# Fitting a helical minibinder to a rubrerythrin domain

How does a binder cover a surface where oily patches and charges lie side by side? Burying hydrocarbon is generally favorable, but taking water from a charged group is costly without a polar partner. This helical site on the rubrerythrin diiron-binding domain-containing protein of Ignisphaera aggregans presents both chemistries.

Target sequence: MDPELLKKILKCSIELEKKVAMVYINLSKKVSDPAIKVLFEAIALESDKHAVILERIVELSNLMSQSVSCREFLGSLYIDLEQVEGYLNTKIQLDLEELRKLLESLVIVEGFVCEETYHKLLMPLIKDFVSEGNFVSMLIDKIILDEKFHEETVKSVLSFLQLRATKKS

Starting binder, 78 residues: NESEKKEKIEKSFEKILEKMEEIQEPIDEIYKTMFKVLYNGDISEEDIEEVEKKKEEVIKEIKEIKKVFKKLVKIFNE

The two are predicted to dock like this:
């Protein structure tokens, strides 16, 4: 198995987690509901936690990648986040429908990161190539659980917003 | 020696895993409180203060995790 693939996945997972954290911080600044604002801040804080853990795993295992385009490597996942981030930069405040649309995209992103990136790609490579693979895999398992919870949290916020929309109509 | 080094590495990883479990409690309380506030529509100054304290706890624990990893890197390089 190619350790260069593992290096690319780790580097791009770190970049992805940092971008996700920034997206949720930007979202929190553009919503007025104080509970939703704090929920987004919590997800951002946990995404930052994941980046910290992954950075330390890279340092510990000497798995630094020298050159990788994460936009090319992650494809539409990365492009979708870039589009969300760019859209947020044009807005001072989000209305209800804008927020719902962005959160629908983020539910897909959170689910894809959890299942396709961490569970299916990263975890098998960690077990094959990292000398402390059992301990590192336990850390990745925790990240996977967090990502699943983030997906459920965003779905719950979506359900709440849909209930508010239904009551108004 | 190598046996002693291996034991230090294992203890350091176990501490990181322990910290990740400990960090989960204040995180869960943030989510629980804010979902309650979301559905009830009322947020108090006490809710805000509690959440800010829990956020500070999470940030502190992340810093502790970084410190344990730094020690672990040093052990690997011995």
């Amino acid at each position: 198995m190619d350790p260069e693939l593992l290096k690319k996945i780790l580097k791009c997972s770190i970049e992805l987690e940092k971008k996700v954290a920034m997206v949720y911080i930007n979202l929190s600044k553009k919503v007025s509901d104080p509970a939703i604002k704090v929920l987004f801040e919590a997800i951002a804080l946990e995404s930052d936690k994941h980046a910290v853990i992954l950075e330390r795993i890279v340092e510990l295992s000497n798995l630094m990648s020298q050159s990788v385009s994460c936009r090319e490597f992650l494809g539409s996942l990365y492009i979708d986040l870039e589009q969300v981030e760019g859209y947020l930069n044009t807005k001072i405040q989000l209305d209800l429908e804008e927020l719902r649309k962005l959160l629908e995209s983020l539910v897909i992103v959170e689910g894809f990161v959890c299942e396709e990136t961490y569970h299916k790609l990263l975890m098998p490579l960690i077990k094959d190539f990292v000398s402390e693979g059992n301990f590192v895999s336990m850390l990745i398992d925790k990240i996977i659980l967090d990502e699943k919870f983030h997906e459920e949290t965003v779905k719950s916020v979506l359900s709440f917003l849909q209930l508010r929309a239904t009551k108004k109509s | 020696n190598e046996s002693e080094k291996k034991e230090k590495i294992e203890k350091s990883f176990e501490k990181i895993l322990e910290k990740m479990e400990e960090i989960q409690e204040p995180i869960d309380e943030i989510y629980k409180t804010m979902f309650k506030v979301l559905y009830n529509g009322d947020i108090s100054e006490e809710d805000i203060e509690e959440v800010e304290k829990k956020k500070e706890e999470v940030i502190k624990e992340i810093k502790e995790i970084k410190k344990v990893f730094k020690k672990l890197v040093k052990i690997f390089n011995e």

All structures and effects on binding here come from computation, and none from experiment. Each mutant is made from the incumbent, the best design so far. Mutated residues belong to the binder, and their contact partners to the target.

## 1. Positions 23, 38 and 76

This mutant has aspartate in place of Ile23, which touches target Lys49; tryptophan in place of Leu38, which meets Ala35, Ile36 and Phe160; and leucine in place of Phe76, which meets Leu60 and Glu132. May I ask whether this is bad news for binding?

Prediction: Yes, very bad news. Asp23 only grazes Lys49, Leu76 loses Glu132, and Trp38 trades Ile36 for Leu39, Ser156 and Val157. Tryptophan's bulk may shift the fit, but no mutation can be blamed alone.

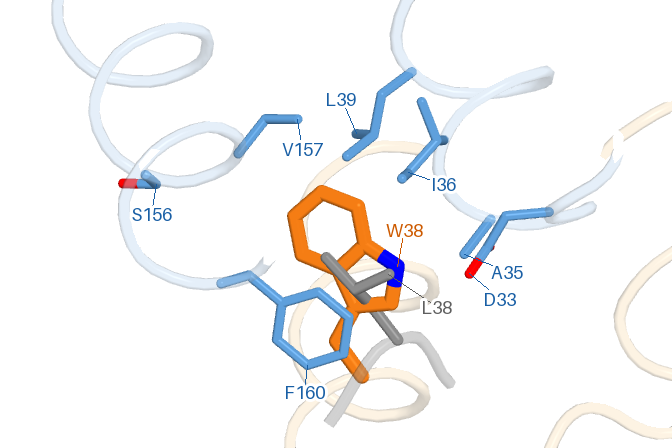
Tryptophan in place of Leu38, with the old side chain gray, the new one orange, and target residues including Ile36 and Phe160 blue. Each close-up shows one of several predicted models, with close polar atoms joined by dashes; some don't hold up in repeat predictions, and the text doesn't count them.

## 2. Positions 34 and 72

Met34, on the first helix, lies against target Ala35, Val38 and Leu39; Leu72, on the second, touches Leu60. Does leucine in place of Met34, with phenylalanine in place of Leu72, loosen the binder's hold?

Prediction: Yes, the modelled hold is greatly reduced. No reliable bound arrangement emerges. Both replacements remain hydrophobic, so shape may be the difficulty.

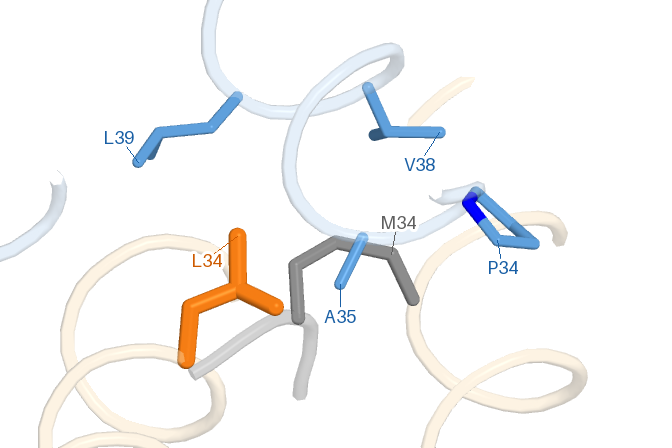
Leucine in place of Met34, beside target Ala35, Val38 and Leu39.

## 3. Positions 31 and 35

Tyr31 hydrogen-bonds to target Glu46 amid Leu39, Ala42, Ile43, Phe149 and Thr153, while Phe35 covers Leu39, Thr153 and Ser156. Put plainly, does arginine in place of Tyr31, with lysine in place of Phe35, help or harm?

Prediction: It harms computed binding severely. The binder cannot be placed with confidence, plausibly because two charges replace rings on a largely nonpolar patch.

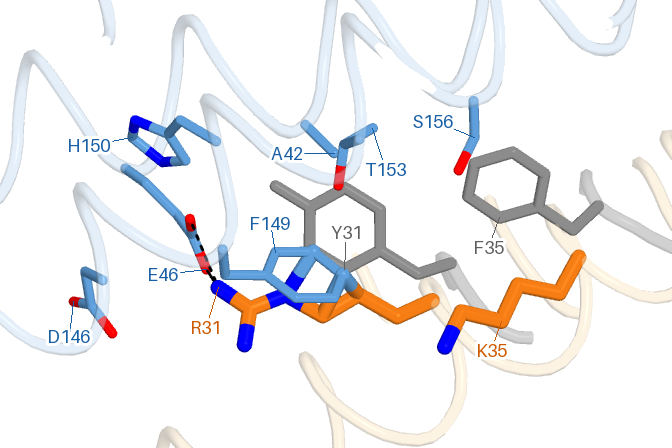
Arginine in place of Tyr31 and lysine in place of Phe35, near target Glu46, Phe149 and Thr153.

## 4. Positions 35, 37 and 72

Take valine in place of that same Phe35, isoleucine in place of Val37, which touches target Ala35, and tyrosine in place of Leu72, which touches Leu60. Is it true that this binds more poorly than the incumbent?

Prediction: Yes, far more poorly in the model. Val35 keeps only Leu39, Ile37 scarcely reaches Ala35, and Tyr72 has no lasting partner. Thinner packing at both ends is a likely cause.

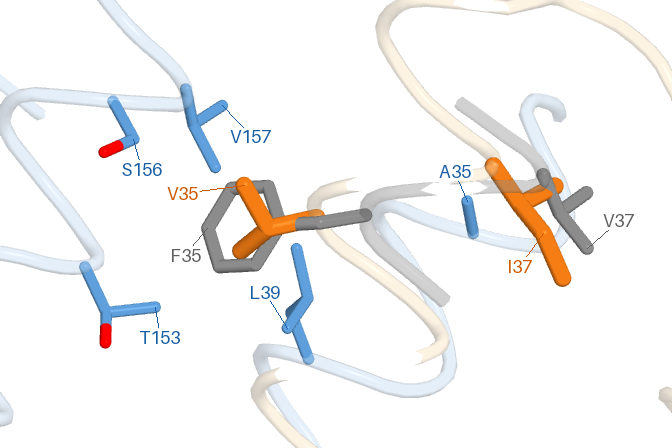
Valine in place of Phe35 and isoleucine in place of Val37, near target Ala35, Leu39 and Thr153.

## 5. Positions 16 and 24

Ile16 rests on target Leu139, and Gln24 brushes Glu46 and Asp146. Is binding better with tyrosine in place of Ile16 and arginine in place of Gln24, or not?

Prediction: It is expected to be much worse. Arginine might seem suited to the nearby acids, but there is no dependable structure to explain the result.

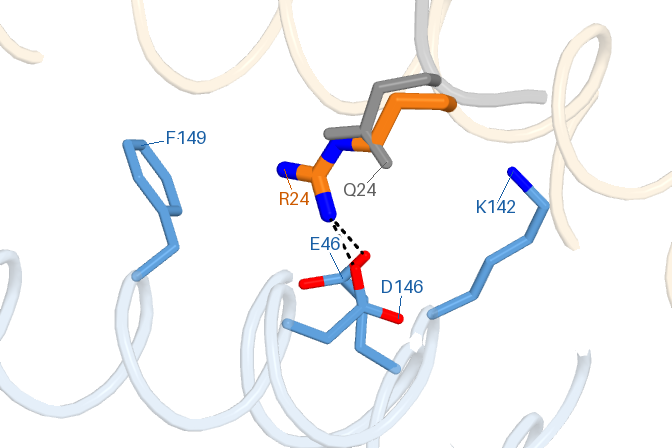
Arginine in place of Gln24, near target Glu46, Lys142 and Asp146.

## 6. Positions 20, 31 and 55

Consider isoleucine in place of Met20, which touches target Ile53 and Lys142; arginine in place of Tyr31, partner of Glu46; and leucine in place of Lys55, which forms a salt bridge with Glu41. Is this bad news for binding, if I may ask?

Prediction: Yes, computed binding falls. Ile20 keeps both partners, but Leu55 loses the bridge, and Arg31 exchanges the ring's packing and Glu46 bond for a hydrogen bond to Thr153. Either loss could matter.

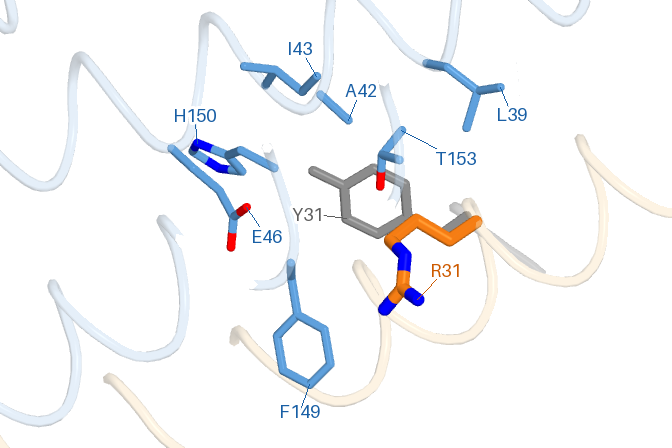
Arginine in place of Tyr31, among target Leu39, Glu46, Phe149 and Thr153.

## 7. Positions 13, 23 and 72

Phe13 spans target Leu60, Glu132, Phe135, Val136 and Leu139; Ile23 touches Lys49, and Leu72 touches Leu60. Do arginine in place of Phe13, leucine in place of Ile23 and valine in place of Leu72 weaken the hold?

Prediction: Yes, the modelled hold weakens. Arg13 pairs with Glu132 and keeps Phe135, Leu23 retains Lys49, and Val72 hardly reaches Leu60. The new salt bridge apparently cannot offset the other changes.

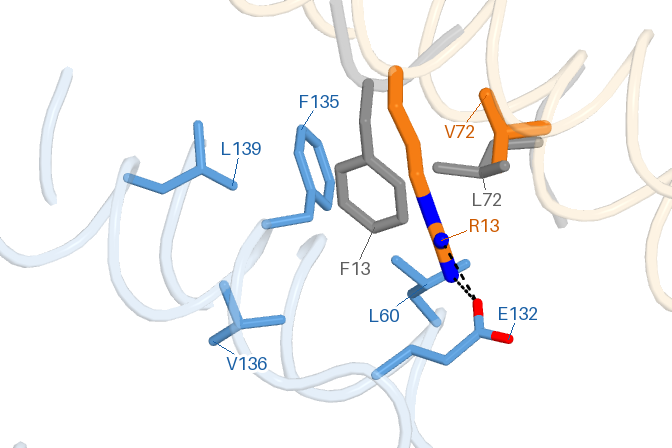
Arginine in place of Phe13 and valine in place of Leu72, near target Leu60, Glu132 and Phe135.

## 8. Positions 27 and 57

Ile27, on the first helix, leans on target Glu46, while Glu57, on the second, has no regular partner. Does glutamine in place of Ile27, with methionine in place of Glu57, help or harm?

Prediction: It helps predicted binding, and both mutations enter the incumbent. Gln27 hydrogen-bonds to Glu46 and Lys49, as suits an amide that can both donate and accept. Met57 makes no steady contact, so glutamine is the likelier cause, though it is not tested alone.

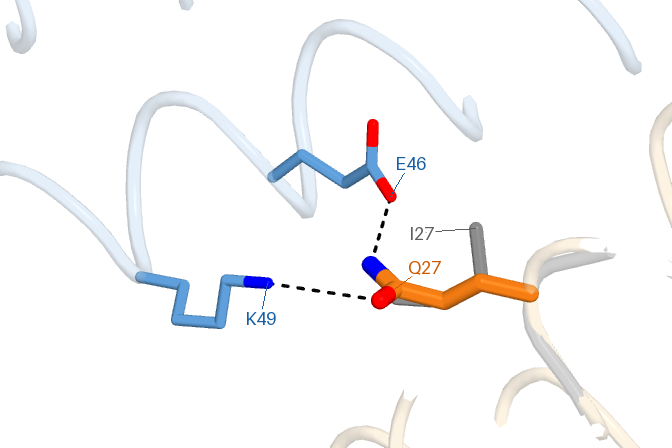
Glutamine in place of Ile27, beside target Glu46 and Lys49.

## 9. Positions 13 and 16

This mutant has lysine in place of Phe13, on the patch around target Phe135, and tryptophan in place of Ile16, on Leu139. A colleague thinks it binds more poorly than the incumbent. Is that so?

Prediction: Yes, computed binding is far poorer. Lys13 forms a salt bridge with Glu132, and Trp16 reaches Arg56, Phe135 and Leu139. Binder Leu17 loses target Leu139, as it does in the Arg13 mutant, suggesting disturbed packing nearby.

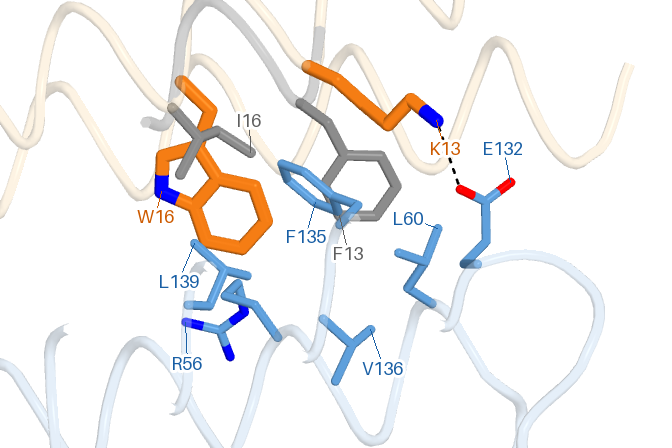
Lysine in place of Phe13 and tryptophan in place of Ile16, near target Arg56, Glu132 and Leu139.

## 10. Positions 17 and 38

Leu17 sits against target Phe135, Met138, Leu139 and Lys142, and Leu38 against Ala35, Ile36 and Phe160. Is binding better with glutamate in place of Leu17 and alanine in place of Leu38, or not?

Prediction: It is modelled as far worse, with no trustworthy complex. Charging one hydrophobic contact and shrinking another probably undermines the first helix's grip.

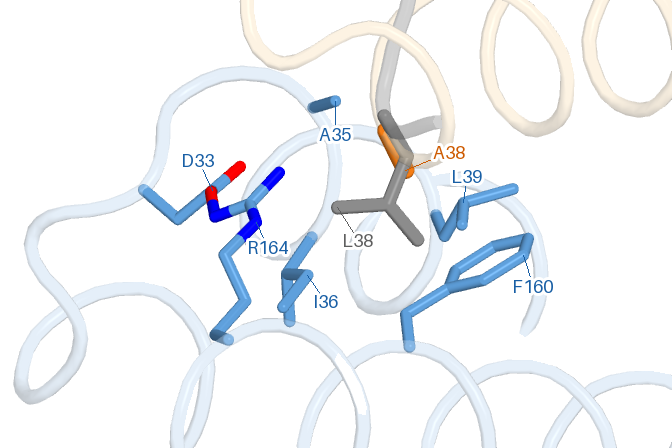
Alanine in place of Leu38, near target Ala35, Ile36 and Phe160.

## 11. Positions 62 and 72

On the second helix, Ile62 meets target Leu45, Lys49 and Val52, and Leu72 meets Leu60. Might I ask whether aspartate in place of Ile62, with methionine in place of Leu72, is bad news?

Prediction: Yes, expected binding declines. Met72 keeps Leu60, while Asp62 gains a salt bridge to Lys49 but leaves Leu45 and Val52. The ion pair seems worth less than the lost packing.

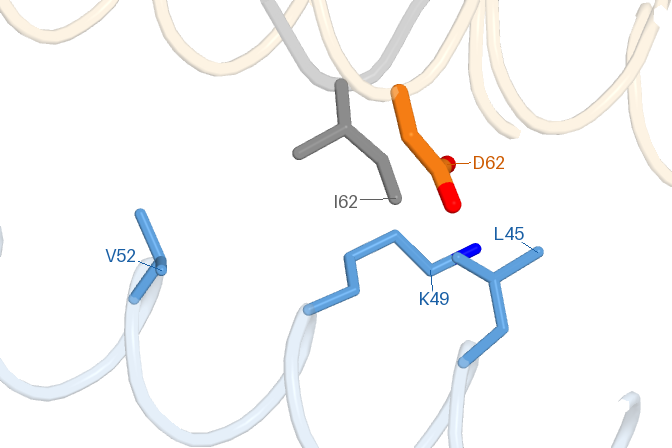
Aspartate in place of Ile62, beside target Leu45, Lys49 and Val52.

## 12. Positions 73 and 76

Near the binder's C-terminus, Val73 touches target Glu59 and Leu60, and Phe76 touches Leu60 and Glu132. Does isoleucine in place of Val73, with valine in place of Phe76, reduce the hold?

Prediction: No, the modelled hold becomes firmer, and both mutations carry forward. Ile73 keeps the same partners and Val76 only Leu60. The pair may fit around that leucine more comfortably, but the contacts alone do not explain the gain.

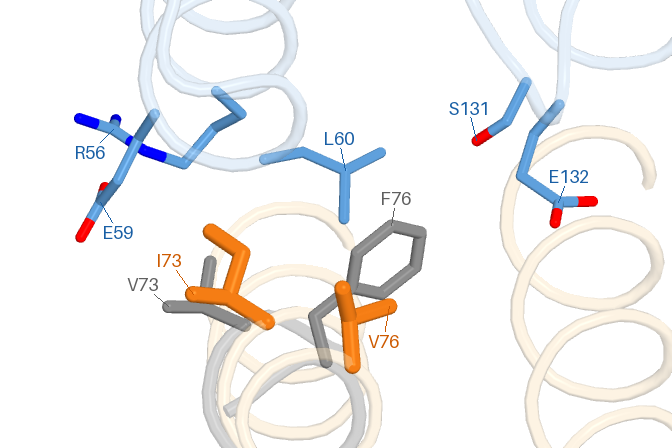
Isoleucine in place of Val73 and valine in place of Phe76, near target Glu59, Leu60 and Glu132.

## 13. Positions 14, 30 and 73

Take leucine in place of Glu14, which touches target Phe135; valine in place of Ile30, which skims Val38 and Ala42; and valine in place of Ile73, which meets Glu59 and Leu60. Plainly, does this help or harm?

Prediction: It harms computed binding greatly. All three positions keep their partners, leaving the drop unexplained.

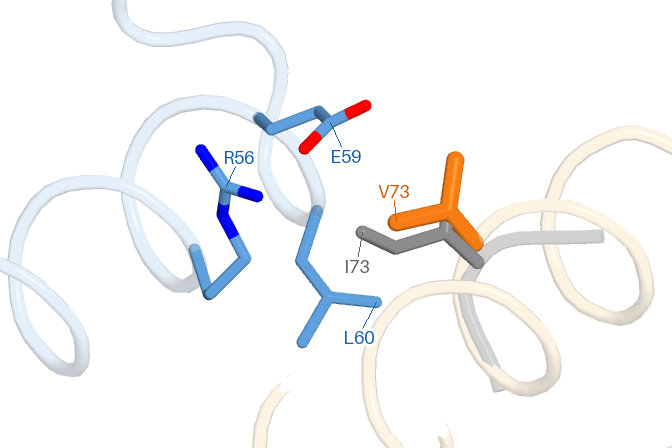
Valine in place of Ile73, beside target Arg56, Glu59 and Leu60.

## 14. Positions 17, 39 and 69

This mutant has phenylalanine in place of Leu17, which meets target Met138, Leu139 and Lys142; asparagine in place of Tyr39, on Phe160; and leucine in place of Phe69, on Arg56. Is it true that it binds more poorly than the incumbent?

Prediction: Yes, predicted binding is much poorer. Phe17 adds Phe135 and Leu69 keeps Arg56, but Asn39 leaves Phe160, and binder Phe35 and Ile62 lose target Val157 and Val52, respectively. These scattered losses may outweigh the gain.

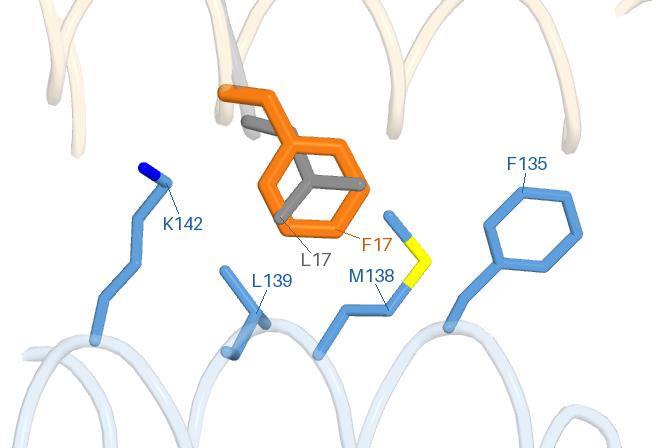
Phenylalanine in place of Leu17, among target Phe135, Met138, Leu139 and Lys142.

## 15. Positions 13, 66 and 70

Phe13 covers the patch around target Phe135, Lys66 touches Val52, and Lys70 has no steady partner. Is binding better with glutamate in place of Phe13, alanine in place of Lys66 and aspartate in place of Lys70, or not?

Prediction: Better in the model, yes, and all three mutations are kept. Asp70 forms a salt bridge with Arg56, Ala66 grazes Val52 and Arg56, and Glu13 retains Phe135. Binder Phe69 gains target Ile57 and Leu60. The bridge and repacking may outweigh the like charges that Glu13 meets at Glu132 and Asp70 at Glu59.

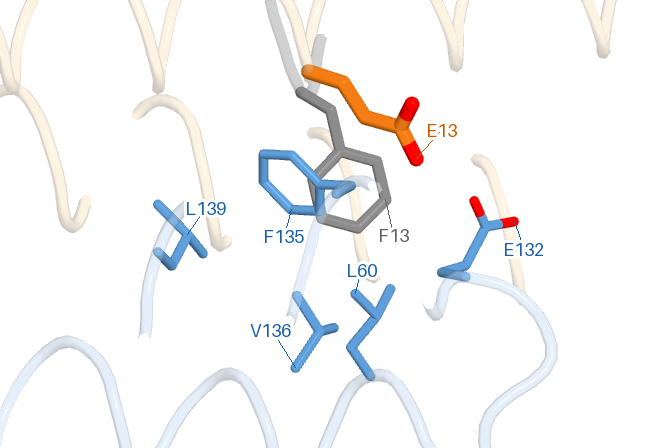
Glutamate in place of Phe13, near target Leu60, Glu132 and Phe135.

## What this target wants

Mutant 15 is the best design overall, with predicted binding far better than the start. It carries Glu13, Gln27, Met57, Ala66, Asp70, Ile73 and Val76.

Final sequence: NESEKKEKIEKSEEKILEKMEEIQEPQDEIYKTMFKVLYNGDISEEDIEEVEKKKEMVIKEIKEIAKVFDKLIKIVNE

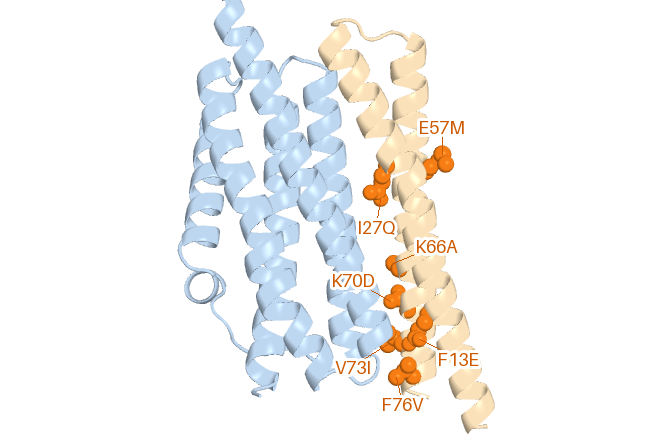
The final complex, with the target pale blue, the binder pale orange and side chains that differ from the start as orange spheres.

The predictions favor keeping binder Tyr31, Met34, Phe35, Leu38 and Tyr39 as an aromatic and aliphatic cluster over the patch around target Leu39 and Phe160. They also favor hydrophobic side chains at binder positions 17 and 62, and Phe69 with aliphatic residues at 72, 73 and 76 around target Leu60. The favored polar groups have definite partners: an amide at 27 for target Glu46 and Lys49, lysine at 55 for Glu41, and an acid at 70 for Arg56. Positions 13 and 76 need not be aromatic.

The predictions discourage charges at 17, 31, 35 and 62, large rings at 16, and big size changes at 38. A new salt bridge does not guarantee a gain. Because every mutant combines mutations, each of these preferences remains an inference.